Client: What chemical problem does this site pose?

Consultant: It is a largely polar stretch of strand and loop on a SnoaL-like polyketide cyclase from Thiodiazotropha. Acidic and basic side chains lie beside exposed backbone, so a binder must offer them partners that make up for the water it displaces.

Client: The target sequence is: MQTPSEIVREWFDRVWNNGEAEFIDVGLAECCELTGLTPQPIQSPSDFHQFHQMMNNLFEDIHVEIDHIMESGESCSGVVTVTGTHRQSGRAIQFQSSFFGRIEEGKICHAINLTDYLSVLVQIGALPADAVEKGLAGESAL

The starting antibody Fv, our first baseline, is: VH: EVQLVESGGGLVQPGGSLRLSCAASGFDIDEFAIHWVRQSPGKGLEWVARINALIGKARYADSVKGRFTISADTSKNTAYLQMNSLRAEDTAIYYCSRLQGDPSGGIGYWGQGTLVTVSS VL: DIQMTQSPILLSASVGDRVTITCRASQDNGGDSAWYQQRTNGSPRLLIYSDSKLQSGVPSRFSGSRSGTDFTLTISSLQPEDEADYYCQQKYDSFFTFGAGTKVEIK

How do they meet?

Consultant: Every structure and binding effect here is inferred by computation, not observed. Binder residues are labelled heavy or light, and numbering is sequential along each chain. Heavy Glu31, Ala33 and Gly105 pair backbone to backbone with target Ala92, Gly90 and Gln88. Heavy Arg50 and Arg59 face the target's acidic Glu60–Asp61 patch, while heavy Asp102 and light Asp93 form salt bridges with target Arg91 and Arg87.

Client: How does heavy L99S with light D93E and S94R stack up against the baseline?

Consultant: Far behind it in predicted binding. Heavy Leu99 rests against target Ser89 and Gly90, light Asp93 holds target Arg87, and light Ser94 is peripheral. The variant has no reliable placement, so the loss cannot be traced to any one replacement.

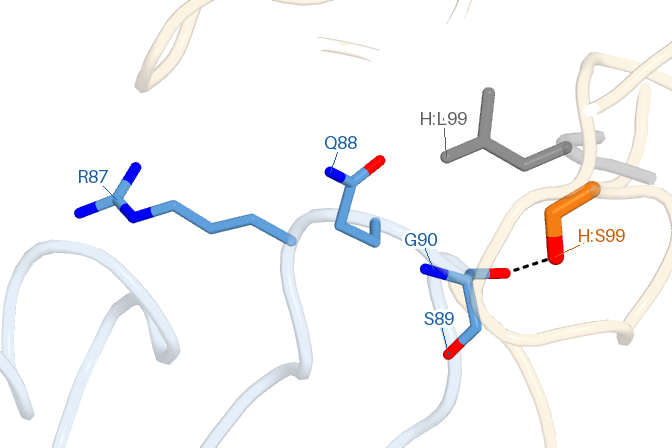
Heavy L99S beside target Arg87 through Gly90, with the old side chain gray, the new one orange and target residues blue. Throughout, dashed lines are the polar contacts of just the one model drawn; some don't hold up in repeat predictions, and the text doesn't count them.

Client: Would heavy L54N hurt the binder's grip?

Consultant: Yes, it is predicted to weaken binding greatly. Heavy Leu54 lies against target Ala92, and with asparagine no dependable complex emerges. A polar amide is probably a poor partner for alanine's methyl group.

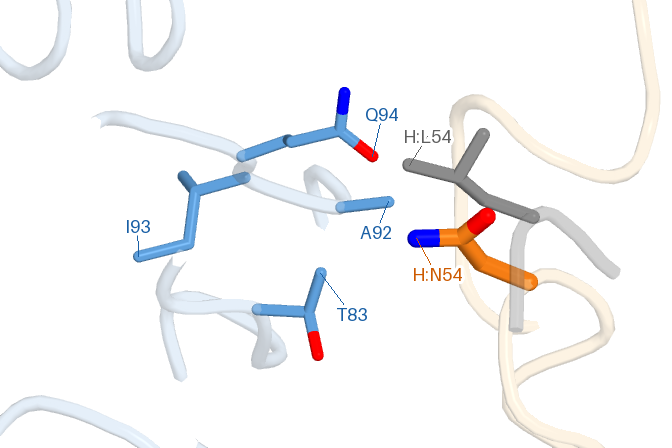
Heavy L54N with target Thr83, Ala92, Ile93 and Gln94.

Client: Heavy P103F: good idea or bad idea?

Consultant: Good idea; predicted affinity rises, and this becomes the baseline. Proline at this CDR-H3 position only grazes target Ser89, whereas phenylalanine reaches target His86, Gln88 and Ile124. The larger ring plausibly buries surface that proline leaves exposed.

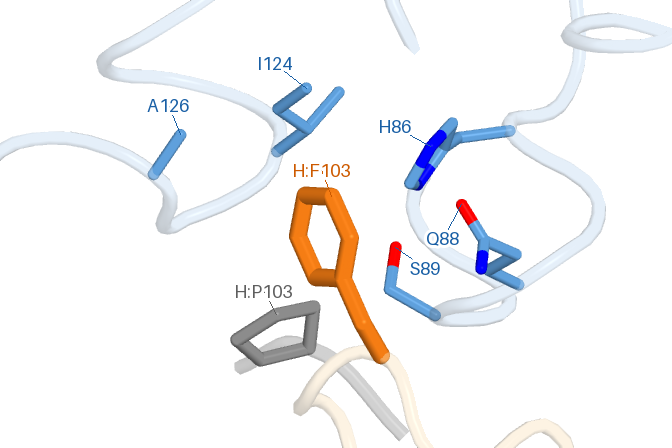
Heavy P103F with target His86, Gln88, Ser89 and Ile124.

Client: Is the heavy D30Q version a better binder than the baseline?

Consultant: No, they are predicted to be on par, so the baseline stays. Either residue at this CDR-H1 position merely brushes target Ala92, leaving the charge little apparent role.

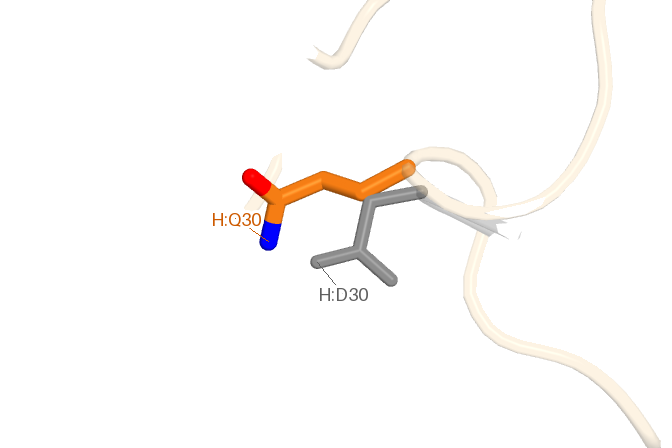
Heavy D30Q, with no target residue near enough to draw.

Client: Is heavy D30L with heavy F32S and I55H an upgrade or a downgrade?

Consultant: A large predicted downgrade. In the baseline, heavy Phe32 covers target Gly90 and Arg91, heavy Ile55 leans on target Thr83, and heavy Asp30 sits at the rim. Losing nonpolar packing could be the cause, but this step yields no trustworthy structure and does not separate the replacements.

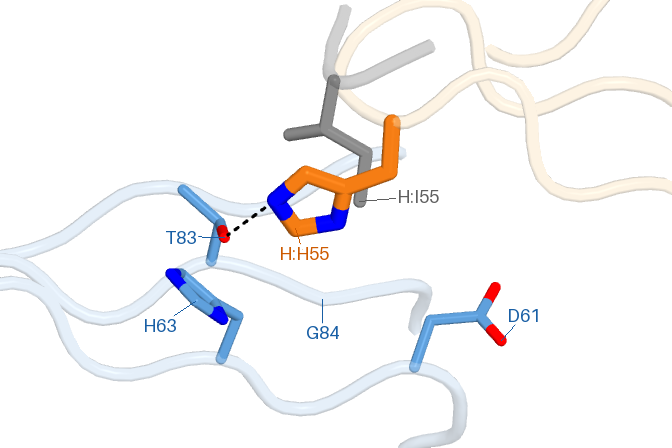
Heavy I55H with target Asp61, His63, Thr83 and Gly84.

Client: Which direction does binding move with heavy D30S and A33V plus light D93G?

Consultant: It stays about flat in the prediction, and the baseline is unchanged. Heavy Val33 keeps alanine's backbone bond to target Gly90 and adds packing against target Thr85. Light Gly93 gives up aspartate's salt bridge and hydrogen bond to target Arg87, while heavy position 30 remains marginal. A gain and a loss may cancel, or both may be small.

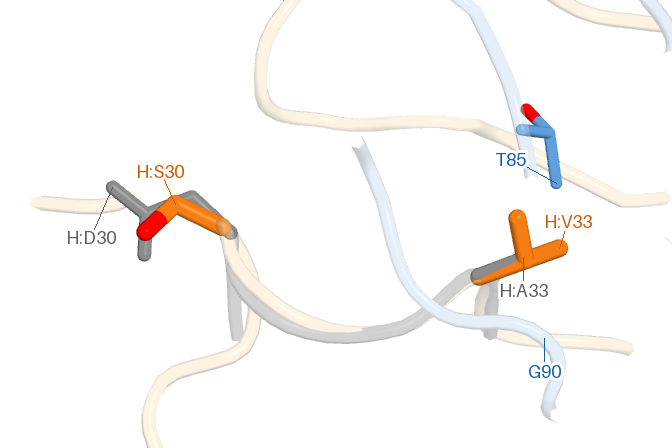
Heavy A33V and D30S with target Thr85 and Gly90.

Client: How does heavy D30S alone compare with the baseline?

Consultant: Roughly level in computed binding, and it is not kept. Serine, like aspartate and glutamine, only skims target Ala92, suggesting that this position contributes little.

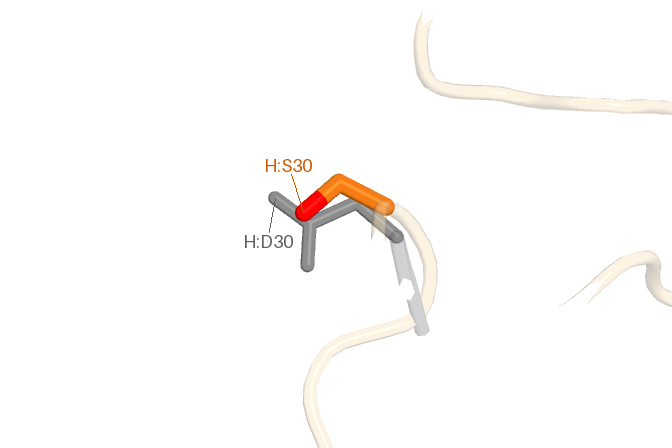
Heavy D30S, with no target residue close enough to show.

Client: Would heavy F32L and R50K with light S94K hurt the grip?

Consultant: Yes, binding is expected to weaken. Heavy Leu32 keeps phenylalanine's contact with target Arg91 but loses target Gly90. Heavy Arg50 bridges target Glu60 and Asp61, whereas lysine, with its smaller charged tip, pairs only with Glu60. Light Lys94 loses the hydrogen bond that serine now makes to that glutamate. New links from heavy Arg59 to target Glu60 and heavy Phe103 to target Gln88 apparently fail to compensate, though no single loss can be blamed.

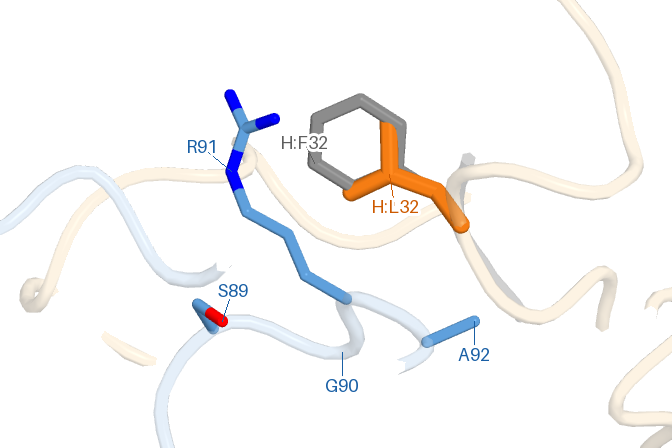
Heavy F32L with target Ser89 through Ala92.

Client: Is heavy L99K a good or bad idea?

Consultant: Neither, really; predicted binding holds steady, and leucine stays. Lysine preserves the packing against target Ser89 and Gly90 and bonds to the backbone of target Arg87, but light Lys91 loses its own bond there. That looks like an exchange of donors, and added heavy CDR-H2 contacts with target Glu60, Ile62 and His63 bring no evident benefit.

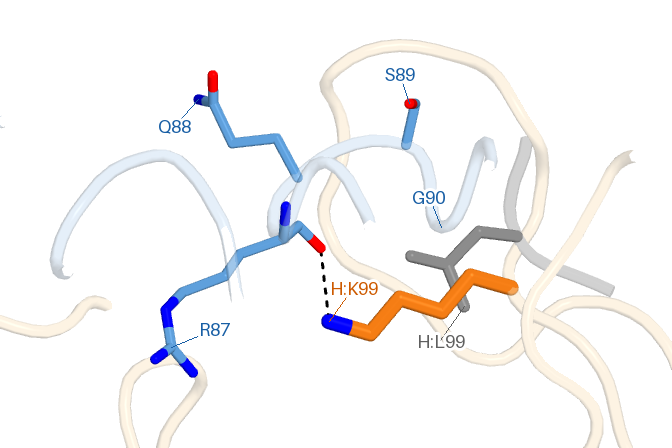
Heavy L99K with target Arg87 through Gly90.

Client: Does heavy E31F make a better binder than the baseline?

Consultant: No, a much poorer one by prediction. Heavy Glu31 bonds through its backbone to target Ala92, and the variant has no convincing bound arrangement. Phenylalanine has the same backbone groups, so the contacts do not explain the drop.

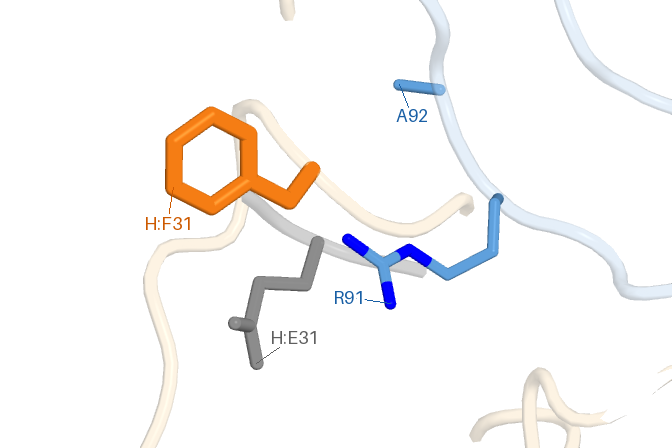
Heavy E31F with target Arg91 and Ala92.

Client: Upgrade or downgrade for heavy R50A, G101F and D102T together?

Consultant: A steep downgrade in modelled binding. Alanine cannot supply heavy Arg50's salt bridges to target Glu60 and Asp61. Heavy Gly101 makes a backbone hydrogen bond to target Arg91, which a bulky ring might disturb, while heavy Asp102 in this baseline only brushes target Gln88 and Ser89. The variant cannot be placed reliably, and each replacement's share is unknown.

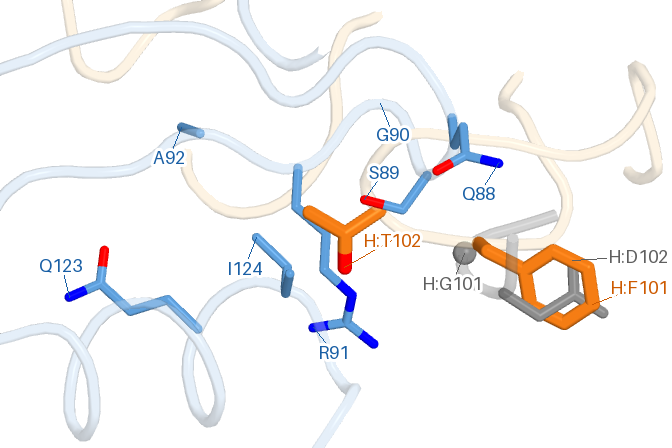
Heavy G101F and D102T laid onto the earlier design's pose, near target Gln88 through Ala92, Gln123 and Ile124.

Client: Which way does binding move with heavy A33V and I55Q plus light F96L?

Consultant: Upward, as predicted here, and all three enter the baseline. Heavy Ile55 simply rests on target Thr83; glutamine lies against target Thr83 and Gly84 and hydrogen-bonds to Thr83 and the backbone of target Asp61. An amide seems well suited to that polar patch. Heavy Val33 again adds contact with target Thr85, and light position 96 has no lasting target contact either way. This step isolates none of them, so the credit belongs to the combination.

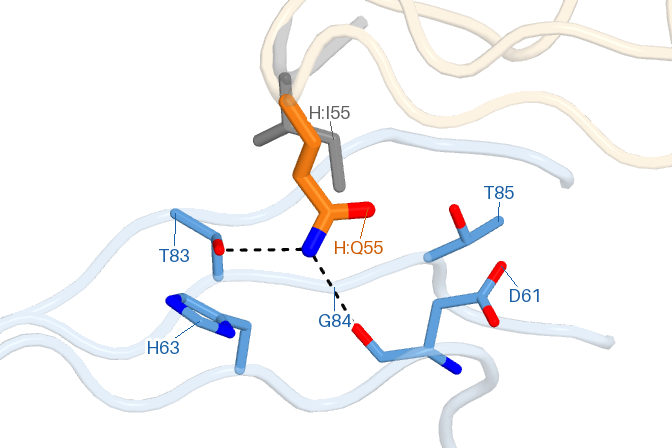
Heavy I55Q with target Asp61, His63 and Thr83 through Thr85.

Client: How do heavy D102G, G105D and G106A together stack up against the baseline?

Consultant: Behind it in predicted binding. Heavy Asp105 loses glycine's backbone pairing with target Gln88, and heavy Gly101 loses its bond to target Arg91. Heavy position 102 stays marginal and 106 makes no stable contact. The loop may shift at a cost that heavy Phe103's new contact with target Ala126 does not repay.

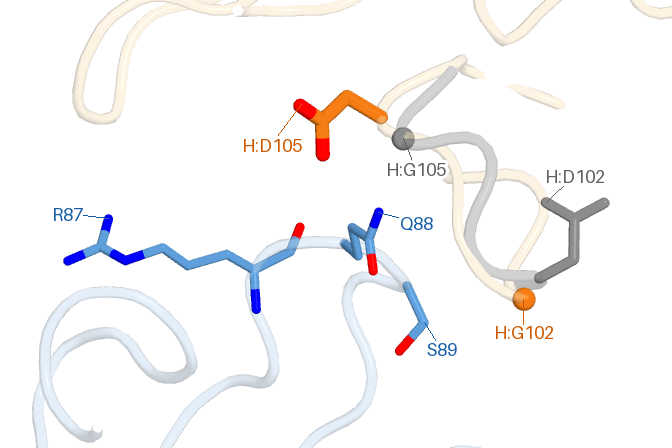
Heavy G105D and D102G with target Arg87, Gln88 and Ser89.

Client: Would heavy G101L loosen the grip?

Consultant: Yes, severely, according to the prediction. Heavy Gly101 offers its backbone to target Arg91, and the leucine variant gives no credible complex. This position may need glycine's small size or flexibility, which would also fit the earlier step that put phenylalanine here.

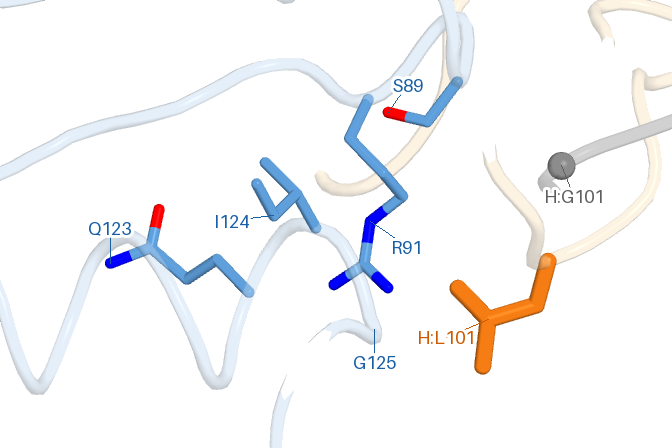
Heavy G101L with target Ser89, Arg91, Gln123 and Ile124.

Client: Which design comes out best overall?

Consultant: The one carrying heavy A33V, I55Q and P103F with light F96L: VH: EVQLVESGGGLVQPGGSLRLSCAASGFDIDEFVIHWVRQSPGKGLEWVARINALQGKARYADSVKGRFTISADTSKNTAYLQMNSLRAEDTAIYYCSRLQGDFSGGIGYWGQGTLVTVSS VL: DIQMTQSPILLSASVGDRVTITCRASQDNGGDSAWYQQRTNGSPRLLIYSDSKLQSGVPSRFSGSRSGTDFTLTISSLQPEDEADYYCQQKYDSFLTFGAGTKVEIK

It is predicted to bind far better than the start, with moderate confidence in the modelled interface.

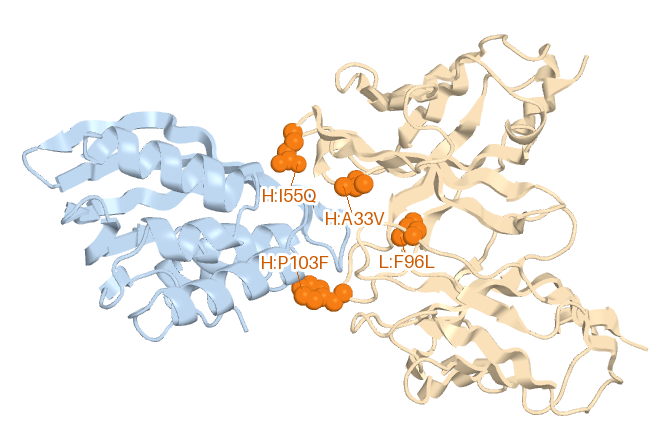
The whole final complex, target pale blue and binder pale orange, with side chains that differ from the start as orange spheres.

Client: So what does this target want from a binder?

Consultant: The predictions favor backbone hydrogen bonds from heavy positions 31, 33, 101 and 105 to the target's Gln88–Ala92 stretch. Around these, they favor packing from heavy Phe32 and Leu54, leucine or lysine at heavy 99, and an aromatic ring at heavy 103 against target His86, Gln88 and Ile124. Heavy Arg50 and Arg59 answer target Glu60 and Asp61, and heavy Asn52 bonds to target Gly84 and Thr85. Heavy Gln55 and Val33 fit nearby, though their support comes only from a combined step.

Heavy position 30 tolerates serine or glutamine. The predictions argue against bulk at heavy 101, asparagine at heavy 54 and phenylalanine at heavy 31, and, less directly, against shrinking heavy Phe32 or replacing heavy Arg50 or Gly105.